Researcher: The target is dihydropteroate synthase from Liquorilactobacillus.

Target sequence: MIIQAASCKCKSRFFDQLTVEFSGSQAEITKLLGLLKQQNVCFSRAGKKVTAELATASLKRLLACWKTVFGTPSEDLEKILQDSRVFFKGRDFSFDVTTDPLIYSILNITPDSFYDGGVNADLKTVLQRVEQEISAGAAIFELGGKSSKPNFTEISAAEEWARIAPYIKELKKNFPGIILAVDSNTDSVVARALAAGVQIINDIDGFQSKKKLELVREYTPAVVTMFNGRNQAEQKPTFSTDLKDYFSNSIKKLQAHGLSAANIVIDPGVGFSNTKVLEFDLLKIRSVNLLAELNTPIMIAVSRKSFISKLLAVEPAERLLPTLLFENEMLQQGGRILRVHDVKETQQMIKVYQLCRQTLEVK

Starting binder sequence: SRRYDDDEEDEKLEKKYRRFFKKYRQFFEELEEFEDAGLKDSEEYRKLKRDFEKFEEKFFQVWEEYMDRKRR

Co-folded model of the target and the binder:
Amino acid sequence: MIIQAASCKCKSRFFDQLTVEFSGSQAEITKLLGLLKQQNVCFSRAGKKVTAELATASLKRLLACWKTVFGTPSEDLEKILQDSRVFFKGRDFSFDVTTDPLIYSILNITPDSFYDGGVNADLKTVLQRVEQEISAGAAIFELGGKSSKPNFTEISAAEEWARIAPYIKELKKNFPGIILAVDSNTDSVVARALAAGVQIINDIDGFQSKKKLELVREYTPAVVTMFNGRNQAEQKPTFSTDLKDYFSNSIKKLQAHGLSAANIVIDPGVGFSNTKVLEFDLLKIRSVNLLAELNTPIMIAVSRKSFISKLLAVEPAERLLPTLLFENEMLQQGGRILRVHDVKETQQMIKVYQLCRQTLEVK
Amino acid sequence: SRRYDDDEEDEKLEKKYRRFFKKYRQFFEELEEFEDAGLKDSEEYRKLKRDFEKFEEKFFQVWEEYMDRKRR
Repeated sequence: MIIQAASCKCKSRFFDQLTVEFSGSQAEITKLLGLLKQQNVCFSRAGKKVTAELATASLKRLLACWKTVFGTPSEDLEKILQDSRVFFKGRDFSFDVTTDPLIYSILNITPDSFYDGGVNADLKTVLQRVEQEISAGAAIFELGGKSSKPNFTEISAAEEWARIAPYIKELKKNFPGIILAVDSNTDSVVARALAAGVQIINDIDGFQSKKKLELVREYTPAVVTMFNGRNQAEQKPTFSTDLKDYFSNSIKKLQAHGLSAANIVIDPGVGFSNTKVLEFDLLKIRSVNLLAELNTPIMIAVSRKSFISKLLAVEPAERLLPTLLFENEMLQQGGRILRVHDVKETQQMIKVYQLCRQTLEVK
Repeated sequence: SRRYDDDEEDEKLEKKYRRFFKKYRQFFEELEEFEDAGLKDSEEYRKLKRDFEKFEEKFFQVWEEYMDRKRR
């Protein structure tokens, strides 16, 4: 039996659903239809061709059953599943994020307010939090020396680095296998982080500077590159096709500096609009389905952001539930790298997502 | 002990922190200059980087003490 996947992924609101065409003998088609009906799969038939809409879990089940029903394993199904995989890789890590999203924890060590708590978090408290968050399922820990919020006060590169450098050193010492990320748009801070062995650079400015691209060539790190609507002077809605073109060019540029697609996480930039039109953030949330066609991992970065309070008229303390709901919307579309403050609750959401996506209707 | 003794100790710690941070920033900026000039492979850069890392350990001890005092 010949098995082929459709080239277009974006016609469903679900990332993991493929249109698959099967061609074979009448005997083979009869056995196939039995399997598809047993799983309650939607299909259409034209002679010796069957077209079915299959989630990843349905494809995995078909592959698992295939040898028993047809007498041999299916190389075509194995290839379709392999070609649908999305990886996130760095110097000393590799994750298959096709169906298993990652928790990317924000370690909030930088003060947001000078008056009411303008000191960095206690180092022992940060170490305890990291230990607890590892146990709760966090894979990556991000540090930042300055706020990316609107209207923050600029600081020198030396001060920005000084705020995070002790934590990088102590985290690597106390957790030798830890995967660290640094959130910085400052060239020299990025240089110091990479030299200190940080595996991931998150640049909200999208790696535009020549110096950062030279650092990418030198260190070949994993990267998070963002569409920053503040820098793009965003006066009109940025549609998903515009974002796809932007990230296609960003990926090409980073690949020209030695990265593979698996080293590159794209971030639509929710909350980085230069306007009070809140629908711009919703358009970015909705863009994930089309961006998934680029076959790079996609960051879900909406955690506790102020647009939630503005849209829903909720206090900052009440942003968690809406955060999880928006995150789940992006998960359904193929977002995989969950940049979050609340690791335990995010792990619970991921478990629900996985259970629902892995549960098949079976006779 | 007296409040005045605590205030004097706080003032001494803040002055020490400011001196160490000024030197730390000077190291950081000097490293930037070598890197911008493409001199990362020079022996002078390697020595500067080692001196920076050594001073950085001392600076972080002072920084931690200063932050601990401010958290009180």

Modeller: The structures are computed, not measured, as is every verdict on whether a mutation strengthens, weakens or maintains binding.

Researcher: What does F28W/E56M do to the starting design?

Modeller: The predicted effect is negative. In the binder's first helix, Phe28 packs against the target's Ala157, Ala158, Trp161, Ser188 and Arg192, while Glu56 in its second helix hydrogen-bonds to Trp161. The variant cannot be placed with confidence. Tryptophan may be too bulky for that site, and methionine is a poor hydrogen-bond partner.

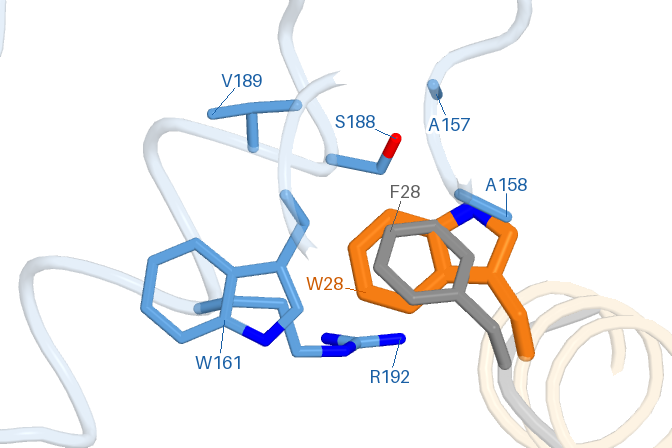
F28W overlaid on the starting pose near target Ala157, Trp161 and Arg192, with the old side chain gray, the new one orange and target residues blue. These views use one predicted model apiece and draw its polar contacts as dashes; the text counts only contacts that most of the models share.

Researcher: And E32R/F60L?

Modeller: Its predicted effect is also negative, with no reliable pose. Binder Glu32 hydrogen-bonds to target Ser188, and binder Phe60 rests on target Ala165 and Pro166. Arginine would bring positive charge near the target's Arg192, while leucine lacks the flat ring, so either could be responsible.

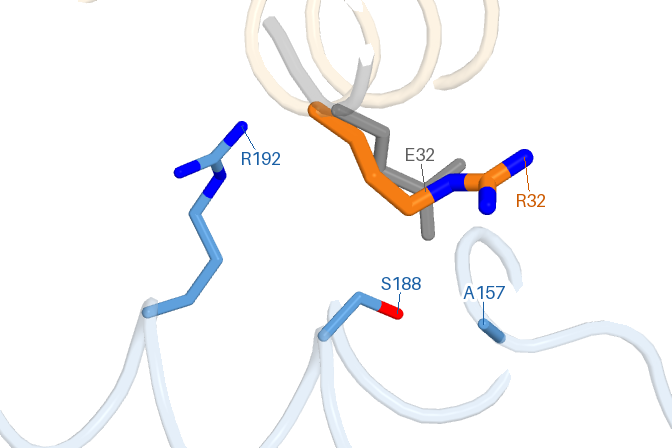
E32R beside target Ala157, Ser188 and Arg192.

Researcher: How does K49M/R71A compare?

Modeller: The predicted effect is positive, making this the running best. Both positions lie in the binder's second helix. Position 49 has no steady contact before or after, and Ala71 gives up the arginine's salt bridge to target Asp122 and hydrogen bond to the Asn120 backbone.

The pose shifts: binder Glu29, Phe59 and Trp63 gain packing on target Ala158, Pro166 and Leu123 respectively, while binder Phe21 leaves target Glu159. Releasing a polar tether may let the helices settle better, though neither mutation is isolated.

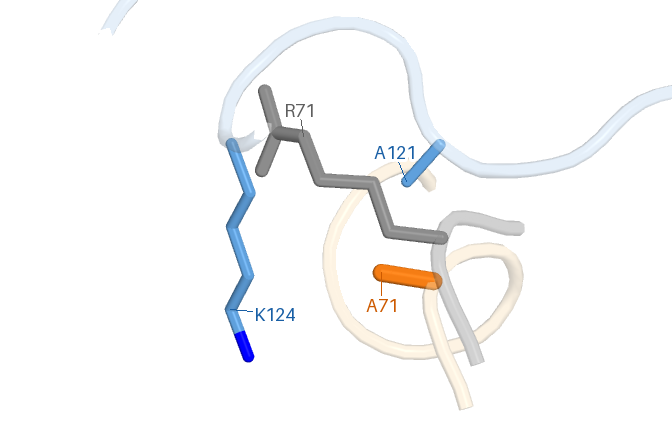
R71A with the earlier binder overlaid, near target Ala121 and Lys124.

Researcher: What happens with L31Y/E56K/F60H on that background?

Modeller: The predicted effect is strongly negative, and the binder's position becomes uncertain. In the running best, Leu31 packs on target Arg192, Glu56 only grazes target Trp161, and Phe60 covers target Ala165, Pro166 and Lys169. Tyrosine adds bulk, lysine reverses a charge, and histidine puts a more polar ring on a largely nonpolar patch. Any could contribute.

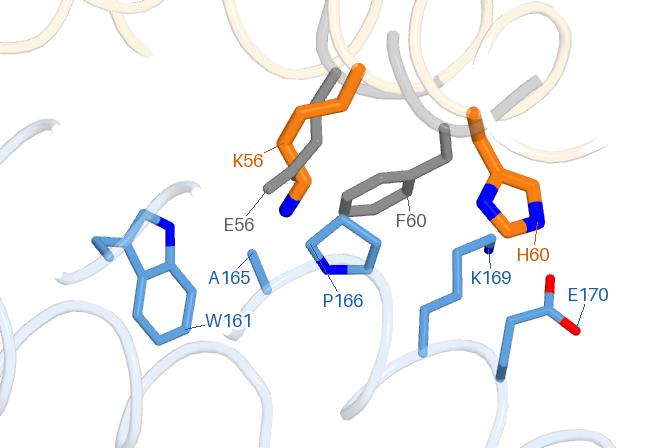
F60H and E56K overlaid on the earlier pose, near target Trp161, Pro166 and Lys169.

Researcher: What about F60M/E64D?

Modeller: This has a large negative predicted effect, without a dependable pose. Methionine keeps binder position 60 hydrophobic but replaces a rigid ring with a flexible chain, which may cover target Pro166 less well. Binder Glu64 sits near the like-charged target Glu170, and aspartate keeps that charge while being less suited to a helix.

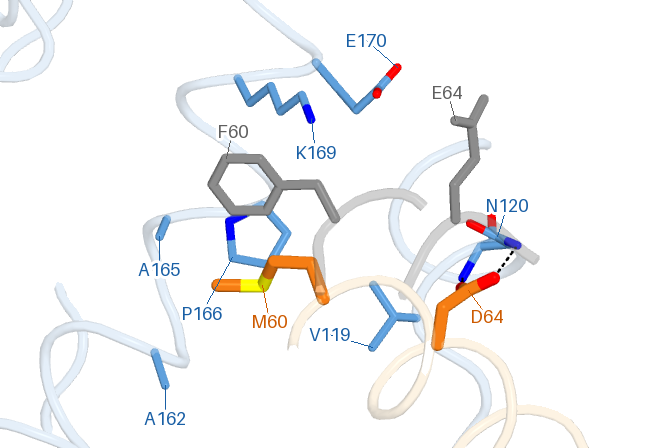
F60M and E64D near target Ala165, Pro166, Lys169 and Glu170.

Researcher: How does R18Q/F60L fare?

Modeller: The predicted effect is negative, and no clear arrangement emerges. Arg18, in the binder's first helix, only brushes target Tyr115 and Asp116, whereas Phe60 is well packed. Losing the ring seems the likelier cause, since this design shares F60L with an earlier setback.

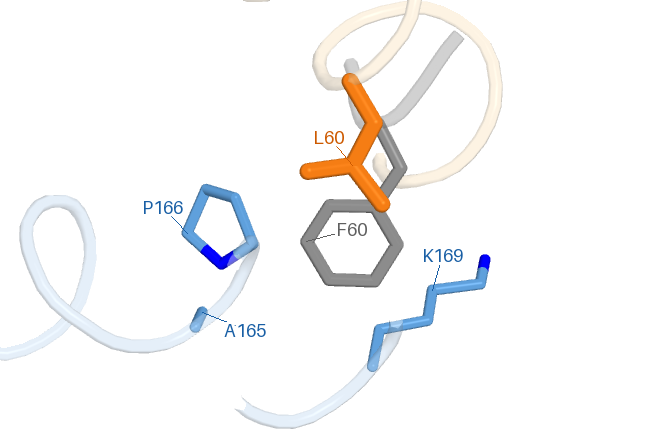
F60L against target Ala165, Pro166 and Lys169.

Researcher: And F28T/F60L/W63A?

Modeller: Here the predicted effect is sharply negative, with the docking unresolved. Besides Phe28 and Phe60, the binder loses Trp63, which lies against target Leu123, Pro166, Tyr167 and Glu170. Smaller side chains probably leave gaps along both binder helices.

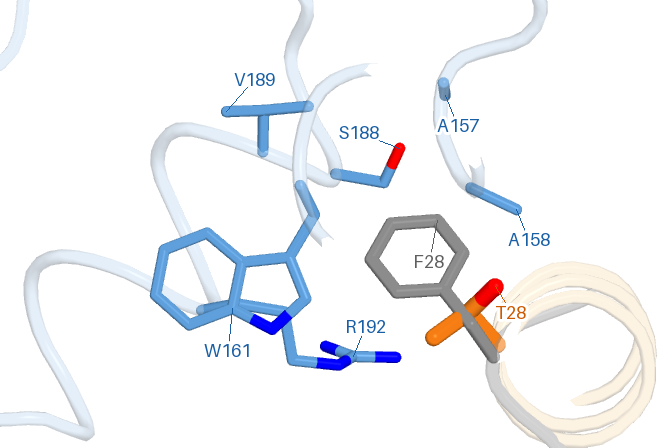
F28T overlaid on the earlier pose, among target Ala157, Ala158, Trp161 and Arg192.

Researcher: What does R18Y/A71V give?

Modeller: A negative predicted effect, again without a trustworthy pose. Binder Arg18 has only glancing contact with target Tyr115 and Asp116, and binder Ala71 has no steady partner, so the contacts explain little. Both replacements of Arg18 remove a positive charge near Asp116, which might matter, and valine favors a helix less than alanine does.

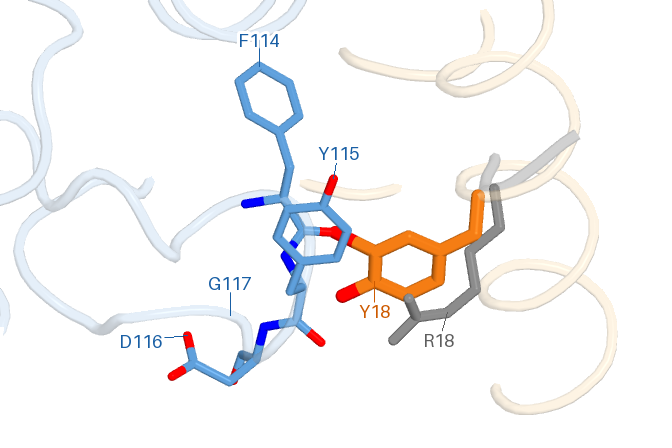
R18Y near target Phe114, Tyr115, Asp116 and Gly117.

Researcher: Where does F28Q/K70Y land?

Modeller: Its predicted effect is heavily negative, and the model cannot settle on a complex. Binder Lys70 merely skims target Gly117, Val119 and Asn120, so suspicion falls on the polar glutamine replacing Phe28. With larger, smaller and polar replacements all in losing designs, that site appears to suit phenylalanine's size and nonpolar face.

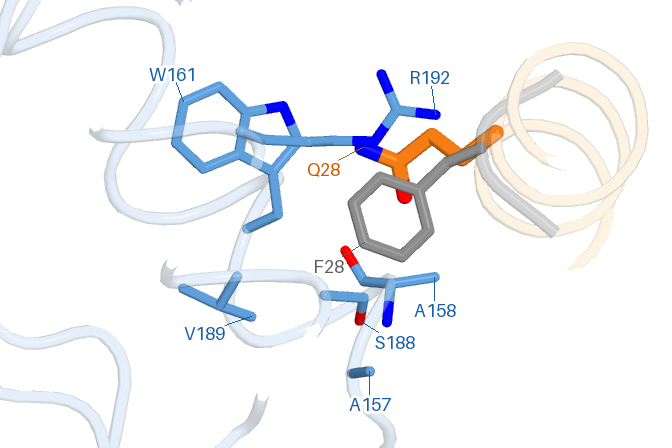
F28Q among target Ala157, Ala158, Trp161, Ser188 and Arg192.

Researcher: What about R25K/L48A?

Modeller: The predicted effect is positive, and both mutations join the running best. Lys25, in the binder's first helix, keeps the arginine's packing on target Ala158 and Glu159 but loses the salt bridge to Glu159, against which binder Phe21 now packs again. Binder position 48 has no steady contact either way. The slimmer lysine may allow a closer fit, but the credit cannot be divided.

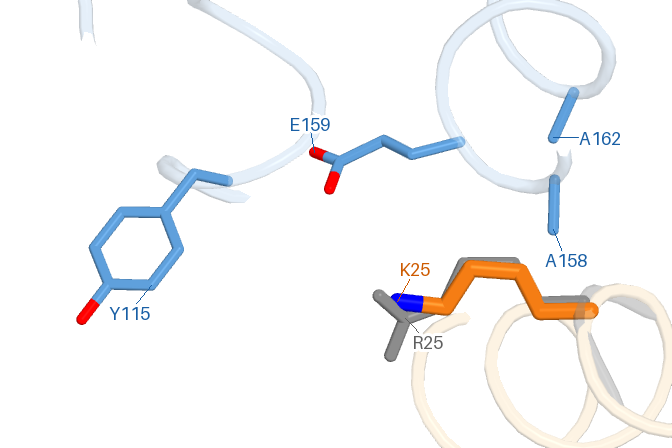
R25K beside target Ala158, Glu159 and Ala162.

Researcher: How does L31A/W63F do?

Modeller: With a positive predicted effect, it becomes the running best. Binder Ala31 hardly reaches target Arg192, where leucine packed. Binder Phe63 keeps tryptophan's contacts with target Pro166 and Tyr167 and lets go of Leu123, which binder Met67 takes up. A smaller ring thus seems sufficient here, whereas the alanine tried earlier offers no ring at all.

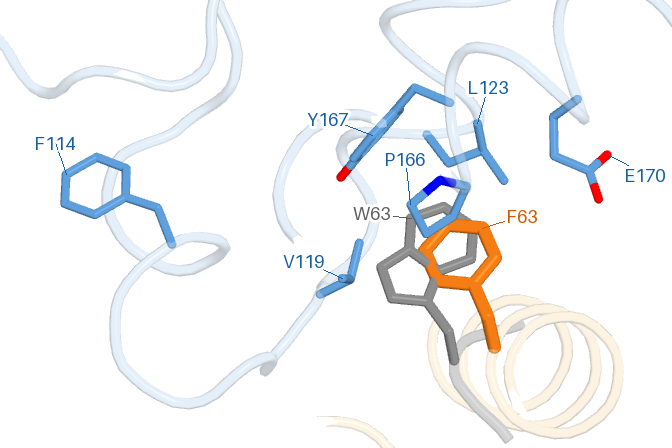
W63F near target Leu123, Pro166 and Tyr167.

Researcher: And K40E/R69N?

Modeller: The predicted effect is strongly negative, leaving no credible pose. Lys40, in the loop between the binder's helices, forms a salt bridge with target Glu218, and glutamate would turn that attraction into repulsion. Binder Arg69 has no lasting target contact.

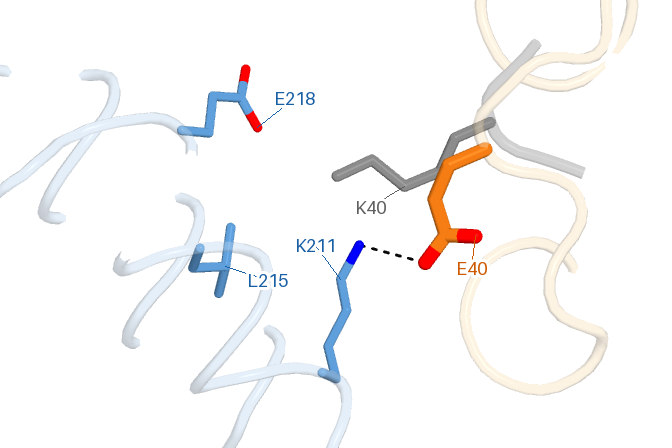
K40E near target Lys211, Leu215 and Glu218.

Researcher: What happens with R2K/K40E?

Modeller: Again the predicted effect is large and negative, and the placement is unreliable. R2K is a conservative mutation near the binder's N-terminus, with no steady contact to lose. That points to the shared charge reversal facing target Glu218, although K40E is never tested alone.

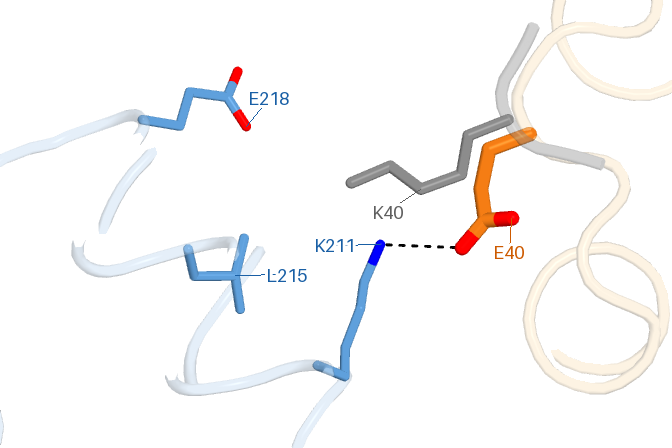
K40E with the target's Lys211, Leu215 and Glu218.

Researcher: What does F59Y/R69N do?

Modeller: The predicted effect is about neutral, so the running best stands. Tyr59, in the binder's second helix, retains packing on target Pro166 and adds a hydrogen bond to the Ala162 backbone, perhaps only repaying the cost of taking its hydroxyl out of water. Binder Asn69 has no steady contact, and its apparent tolerance here further implicates K40E in the earlier loss.

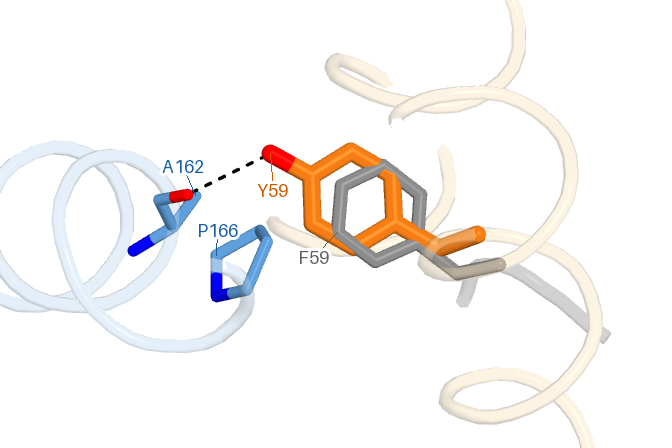
F59Y beside target Ala162 and Pro166.

Researcher: And Y4R/F21Q/E53Y?

Modeller: The predicted effect is positive, and all three are kept. Binder Gln21 gives up phenylalanine's packing on target Asp116, Gly117 and Ala162, while binder Lys25 gains contact with Ala162. Binder Tyr53 lightly touches target Arg192 and Ala195, where glutamate had no steady partner, and binder position 4 stays unengaged. These contacts do not clearly explain the gain.

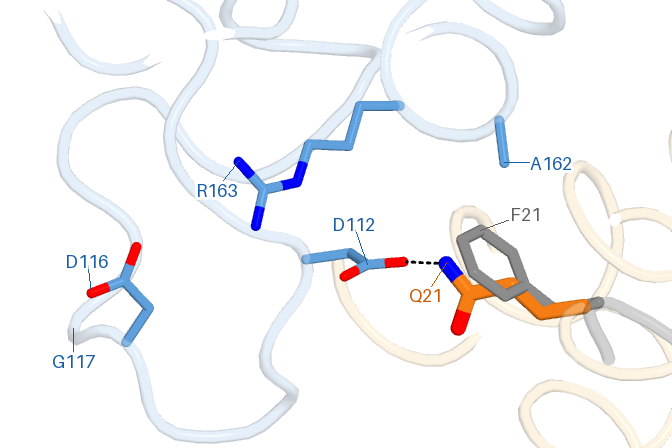
F21Q near target Asp116, Gly117 and Ala162.

Researcher: Which design is best overall?

Modeller: That one, carrying Y4R/F21Q/R25K/L31A/L48A/K49M/E53Y/W63F/R71A. Its predicted binding is far better than the starting design's, and its interface is modelled with confidence.

Final binder sequence: SRRRDDDEEDEKLEKKYRRFQKKYKQFFEEAEEFEDAGLKDSEEYRKAMRDFYKFEEKFFQVFEEYMDRKAR

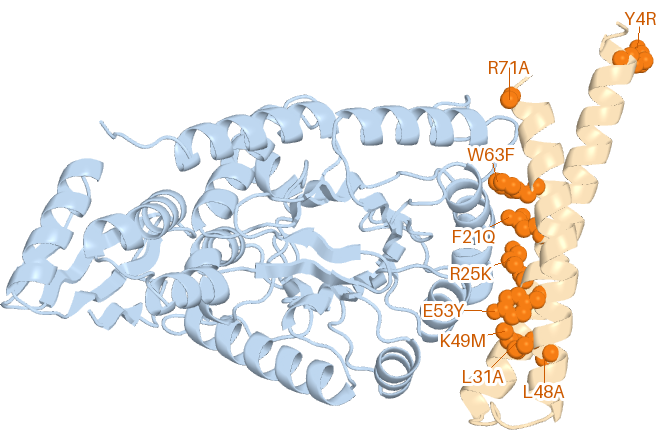
The final complex, with the target pale blue, the binder pale orange and side chains that differ from the start as orange spheres.

Researcher: What does this target want from a binder?

Modeller: The predictions favor aromatic packing along the target helix bearing Trp161 and Pro166. Binder Phe28 sits between that helix and target Ser188 and Arg192, while binder Tyr24 packs on and hydrogen-bonds to Trp161. Binder Phe59, Phe60 and Phe63 gather around Pro166, with tyrosine apparently tolerated at 59. Binder Met67 adds nonpolar contact with target Leu123, and binder Met49 and Phe52 lie against Arg192.

Around this core, they favor complementary polar groups: binder Glu32 with target Ser188, and binder Glu35, Asp36 and Glu64 with target Arg192, Lys211 and Lys173 respectively. Not every contact needs keeping, since improved designs shed the salt bridges of binder Arg25 and Arg71 and the packing of Phe21.

They argue against replacing binder Phe28 or Phe60, stripping the ring from position 63, or placing an acid at position 40, even though Lys40's salt bridge is not among the final contacts. Since every design combines mutations, these preferences remain inferences.